Binder edits at the surface of a Zygosaccharomyces cyclin-domain protein

The target is a cyclin N-terminal domain-containing protein from Zygosaccharomyces. Its site combines a helix near the start of the chain, an internal loop with its flanking helices, and the last helix and tail, presenting both hydrophobic and charged side chains.

Target sequence: MNSLALRKKQFLVLNRFLISHFIKETLDKYAHLLNIEDDNFDSKAIQFMETVLKRSHSSRLQFKTVCCIVTKFLKCCNENIMGSNYMRHLKYDFLKLVVASFVLSVPNRTNDYGQRLITRDHCYALFSRVTGLSLDEVTNCSSIVRAVLIHNHPEREQDSPNWSHLREEGYVKTTEIEQFDRASKKMVQEYFQLF

Starting minibinder, 86 residues: SYIEEAKRLTRIVKAGNPTKEELEDIIKQFYRLANIFFDIFGHPKGPGGEDAHIDDHDSDEDLELLSALLELKKELLKAIEEMERS

All structures and outcomes here come from computational prediction, and none is measured in an experiment. Each mutant is made from, and compared with, the working design, meaning the best binder up to that point. Edited residues always belong to the binder.

The first mutant, Phe38Lys, replaces a ring on the binder's second helix that rests against target Ser184, Lys185 and Val188. The edit is predicted to impair binding severely. No reliable bound arrangement emerges, probably because a charged side chain is a poor substitute for a nonpolar one beside target Val188.

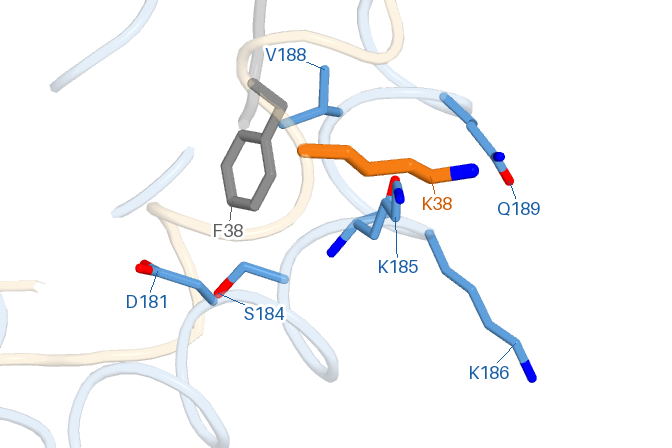
Phe38Lys overlaid on the earlier pose, with the old side chain gray, the new one orange, and target residues including Ser184, Lys185 and Val188 blue. Throughout, dashed lines are the polar contacts of just the one model drawn; the text counts only contacts that most of the models share.

Asp58Tyr + Leu63Tyr alters two neighbors of target Phe11: loop residue Asp58, which also forms a salt bridge with target Arg60, and third-helix Leu63, which also touches target Arg7. Predicted binding is essentially unchanged, and neither edit is kept. In a shifted pose, Tyr58 stays on target Phe11 and hydrogen-bonds to Arg60, while Tyr63 additionally reaches target Leu4 and Lys8. These gains may be offset by losing the salt bridge and the contact of binder Leu66 with target Leu14.

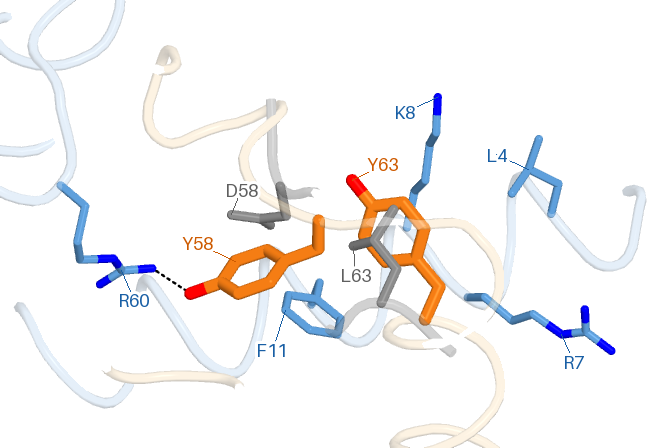
Asp58Tyr + Leu63Tyr with target Leu4, Arg7, Lys8, Phe11 and Arg60.

In Phe41Val + Leu76Lys, the original phenylalanine lies against target Phe11, Leu18 and Arg60, and the leucine against target Leu194. This mutant is far less likely to bind, by the model. It cannot be placed with confidence. Shrinking the ring and putting a charge beside a target leucine could each cost hydrophobic contact, but their effects are not separated.

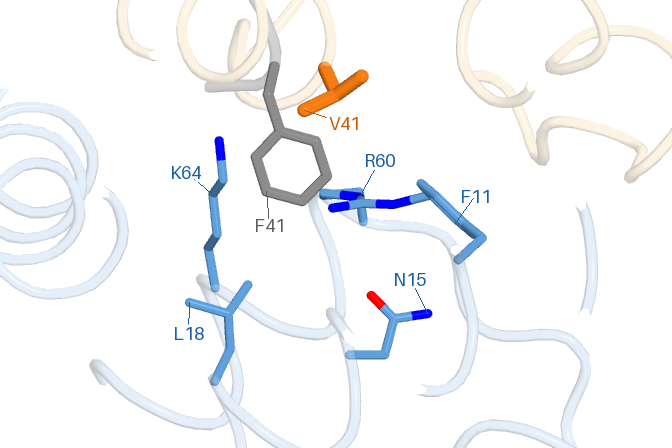
Phe41Val with target Phe11, Leu18 and Arg60.

Phe41Asp + Leu66Phe changes the same ring along with a leucine that sits among target Gln10, Phe11, Leu14 and Phe192. The pair is computed to be highly unfavorable, leaving no dependable complex to inspect. Burying a carboxylate near hydrophobic residues is a plausible cause, as is crowding from the larger side chain at position 66.

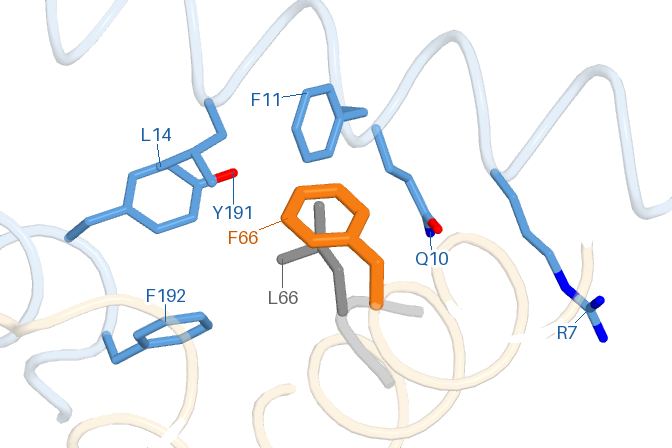
Leu66Phe overlaid on the earlier pose, with target Gln10, Phe11, Leu14 and Phe192.

Next is Phe37Met + Lys73Phe. Phe37 contacts target Leu14 and Phe192, while Lys73 hydrogen-bonds to the backbone of target Tyr191 and runs alongside Phe192 and Leu194. Predicted binding is sharply reduced, and the binder's position becomes uncertain. Phenylalanine cannot supply the lysine's hydrogen bond, though the loss of the ring at position 37 may also matter.

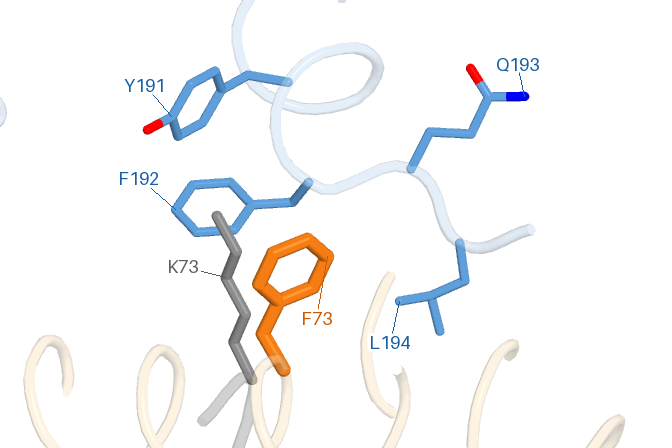
Lys73Phe with target Tyr191, Phe192, Gln193 and Leu194.

Ala34Met lengthens a second-helix side chain whose methyl group meets target Phe192. The mutant is expected to be a much weaker binder. With no trustworthy pose, the reason can only be inferred: the helix probably passes too close to the target's ring to leave room for methionine.

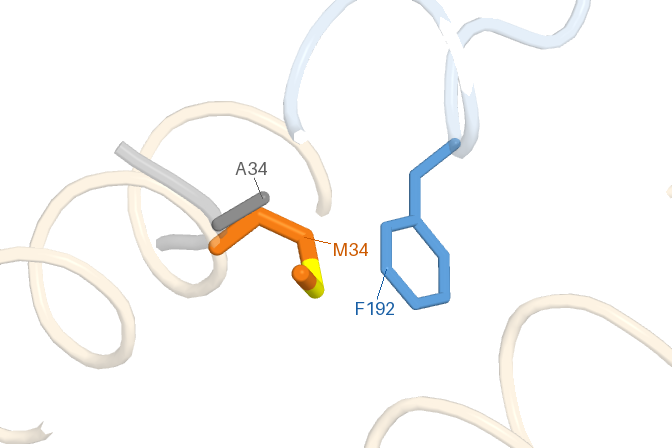
Ala34Met with target Phe192.

Asp56Glu + Leu63Asn edits a loop residue touching target Ser58 and the leucine on target Arg7 and Phe11. By the model, binding becomes far less likely, and no clear docking results. Since tyrosine is tolerated at position 63 in an earlier pair, the small, polar asparagine may cover target Phe11 too poorly. A contribution from Glu56 cannot be excluded.

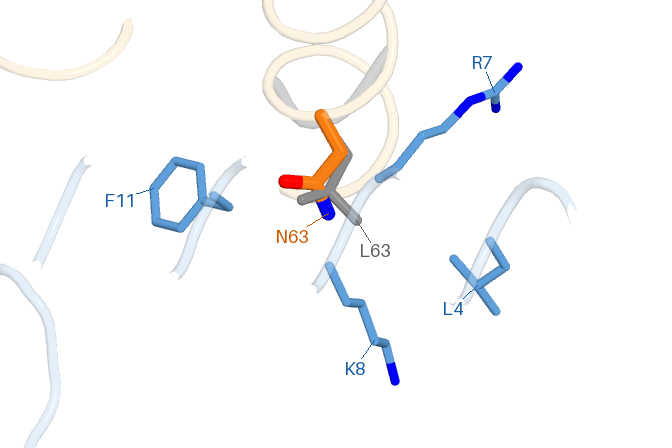
Leu63Asn overlaid on the earlier pose, with target Leu4, Arg7, Lys8 and Phe11.

Phe41Tyr + Lys73Met adds a hydroxyl to the ring beside target Phe11, Leu18 and Arg60, and removes the amine that bonds to the backbone of target Tyr191. Together the edits are predicted to impair binding greatly. The complex is too uncertain to read for contacts. Loss of the lysine's hydrogen bond is again a candidate, although this pair alone cannot assign the cause.

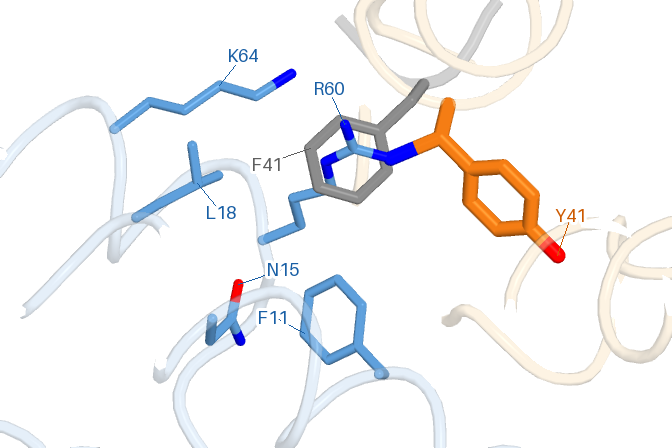
Phe41Tyr with target Phe11, Asn15, Leu18 and Arg60.

Phe30Tyr + Gly42Ile changes two positions on the second helix. Phe30 leans on target Phe192 and Leu194, and the Gly42 backbone hydrogen-bonds to target Lys64. Predicted binding is greatly improved, and this mutant replaces the start as the working design. Tyr30 retains the ring contacts and adds a hydrogen bond to the backbone of target Phe192, while Ile42 keeps its backbone bond and lays a side chain against target Lys64. The pose shifts, bringing binder His43, Pro44 and Glu50 to target Asp181, Arg60 and Ser59, respectively. Either the added bond or the added packing could be responsible, or both.

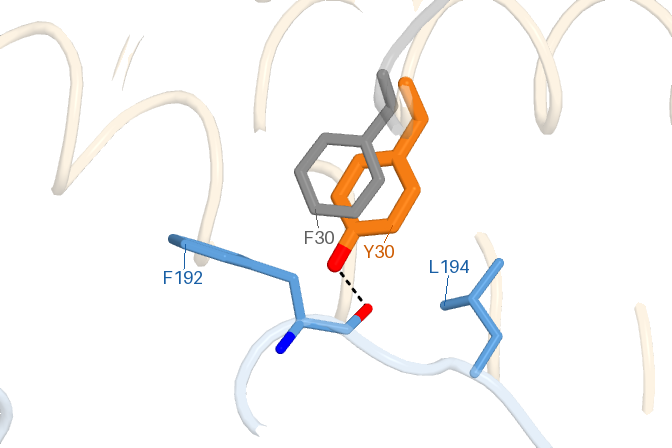
Phe30Tyr with target Phe192 and Leu194.

His57Ser removes a loop imidazole that, in the new working design, rests on target Phe11. The edit is computed to be unfavorable and is not adopted. Ser57 makes no lasting contact, and binder Glu50, Asp51 and Asp56 lose polar links to target Ser59, Arg109 and Arg60, respectively. Contact with target Phe11 may therefore help hold the loop in place.

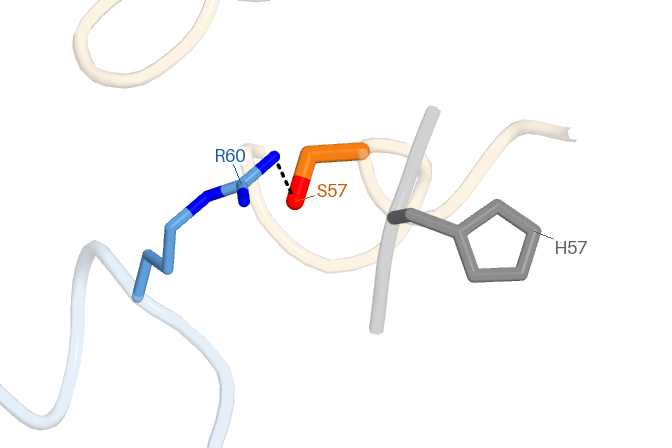
His57Ser with target Arg60, the earlier binder overlaid on the new pose.

His57Ser + Asp58Leu pairs that edit with replacement of an aspartate that now only grazes target Arg60. This mutant is expected to be a stronger binder, and both edits are carried forward. Leu58 settles against target Phe11, with Ser57 only marginally in contact, although some binder loop contacts with target Asp181 and Arg60 disappear. Because the serine alone is computed to be unfavorable, the gain points to the leucine, which probably takes over the covering of the target's ring.

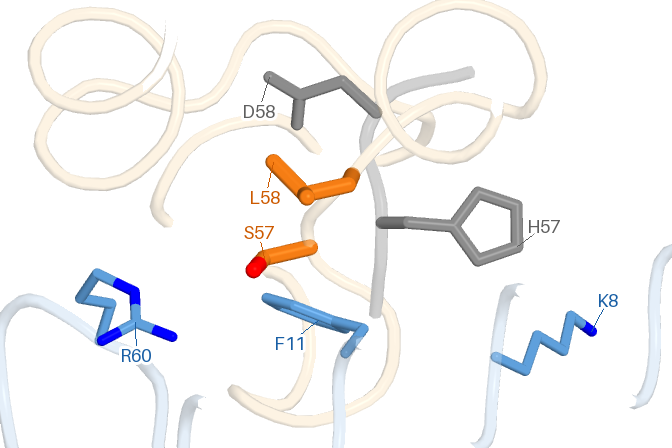
His57Ser + Asp58Leu with target Lys8, Phe11 and Arg60.

In Asp55Tyr + Leu76Trp, the original aspartate touches target Leu12 and hydrogen-bonds to Asn15, and the leucine meets target Leu194. The pair is computed to be roughly neutral, so the working design stands. Tyr55 spreads over target Leu12, Asn15 and Lys54 without the hydrogen bond, and Trp76 finds no stable partner. Contacts gained elsewhere may be balanced by those that binder Ile27, Tyr30 and Tyr31 lose with target Leu194.

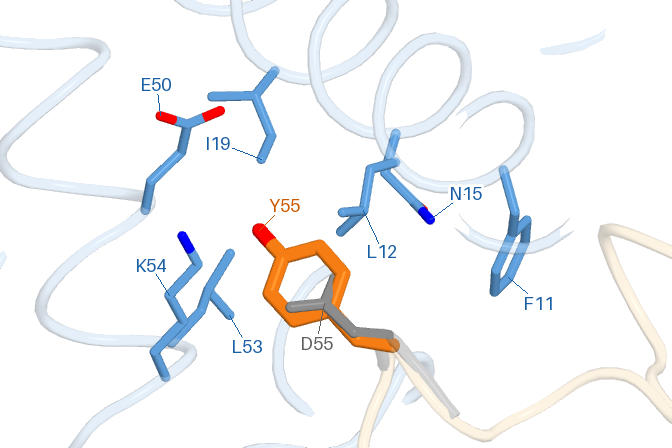
Asp55Tyr with target Leu12, Asn15 and Lys54.

Phe38Ile puts a branched aliphatic side chain in place of the ring on target Ser184, Lys185 and Val188. It is predicted to improve binding and joins the working design. Ile38 gives up target Ser184, keeps Lys185 and Val188, and reaches Gln189 and Phe192, while binder Asp39 gains a salt bridge to target Lys185. Taken with the lysine mutant, this suggests that the position needs a hydrophobic residue and that a compact one fits the target helix better.

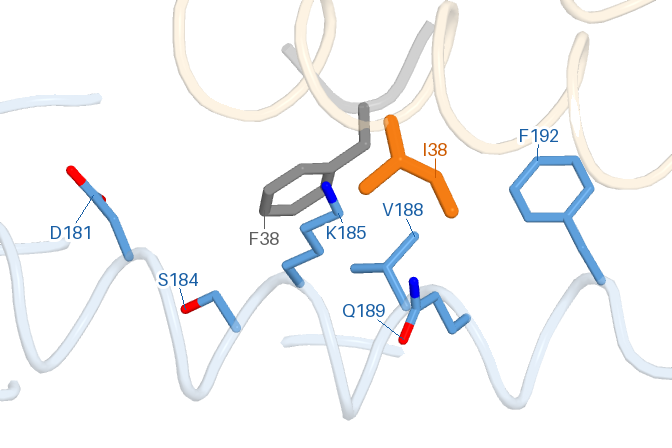
Phe38Ile with target Lys185, Val188, Gln189 and Phe192.

Phe41Tyr + Leu77Lys alters a ring now surrounded by target Phe11, Leu14, Asn15, Leu18, Arg60 and Val188, together with a leucine on target Leu194. The mutant is about as likely to bind, by the model, and is set aside. Tyr41 preserves the ring's packing and hydrogen-bonds to target Asn15, while Lys77 only brushes target Leu194. Position 77 may be peripheral enough to accept a charge.

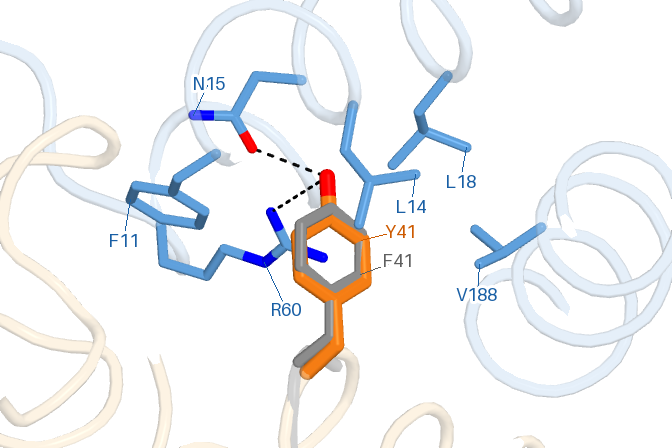
Phe41Tyr in the paired mutant, with target Phe11, Leu14, Asn15, Leu18, Arg60 and Val188.

Phe41Tyr alone changes the same ring in the same surroundings. Predicted binding is about unchanged, and phenylalanine stays. The hydrogen bond to target Asn15 forms again, perhaps only repaying the cost of taking the hydroxyl out of water. This tolerance implicates Lys73Met in the large predicted loss from Phe41Tyr + Lys73Met, although that pair sits in a different background.

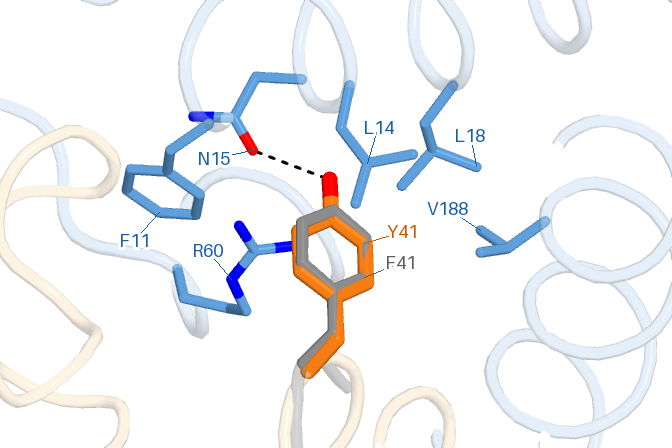
Phe41Tyr alone, with target Phe11, Leu14, Asn15, Leu18, Arg60 and Val188.

Tyr30Phe + Phe41Lys removes the hydroxyl that bonds to the backbone of target Phe192 and replaces the ring beside target Phe11, Leu14 and Leu18. The combination is computed to be strongly unfavorable and is dropped. Phe30 still touches target Phe192 and Leu194 but lacks the hydrogen bond, and Lys41 makes no persistent contact. Vacating the hydrophobic patch probably matters, though the two edits are not tested separately.

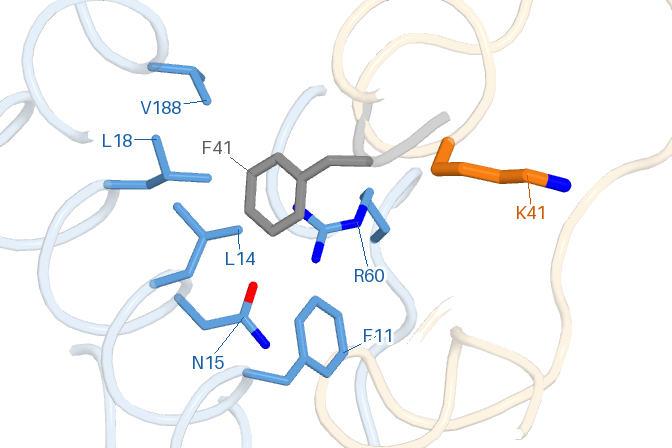
Phe41Lys with target Phe11, Leu14, Leu18 and Arg60.

The best design overall carries Phe30Tyr + Phe38Ile + Gly42Ile + His57Ser + Asp58Leu. It is expected to be a much stronger binder than the start, and its interface is predicted with confidence.

Final sequence: SYIEEAKRLTRIVKAGNPTKEELEDIIKQYYRLANIFIDIFIHPKGPGGEDAHIDDSLSDEDLELLSALLELKKELLKAIEEMERS

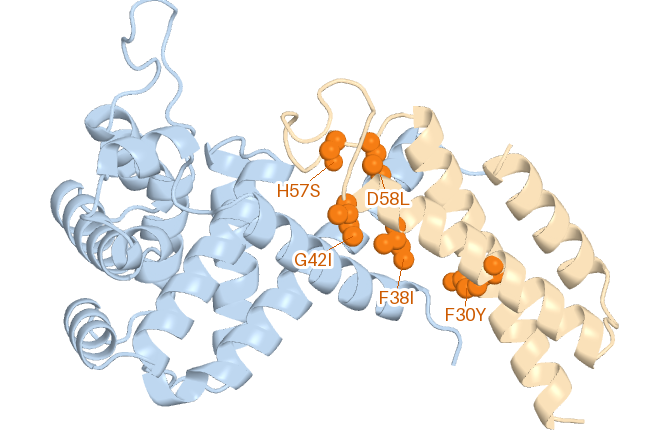
The whole final complex, with the target pale blue, the binder pale orange, and side chains that differ from the start as orange spheres.

The predictions favor a binder that covers the hydrophobic surface formed by target Phe11, Leu14, Leu18, Val188, Phe192 and Leu194. On the binder's second helix, that means a small residue at 34, a compact hydrophobic one at 38, and phenylalanine or tyrosine at 41, with Tyr30 and Ile42 favored as a pair. Target Phe11 appears best served by a loop side chain such as binder Leu58, backed by leucine or an aromatic ring at 63. Binder Phe37 and Leu66 complete the nonpolar face, and binder Tyr30 and Lys73 hydrogen-bond to the backbone at the end of the target's last helix, although the evidence for these four comes only from paired edits.

The predictions argue against a long side chain at binder position 34, lysine at 38, and removing the loop's contact with target Phe11 without a replacement. Less directly, they disfavor small or charged residues at 41, a small polar residue at 63, and nonpolar replacements for Lys73.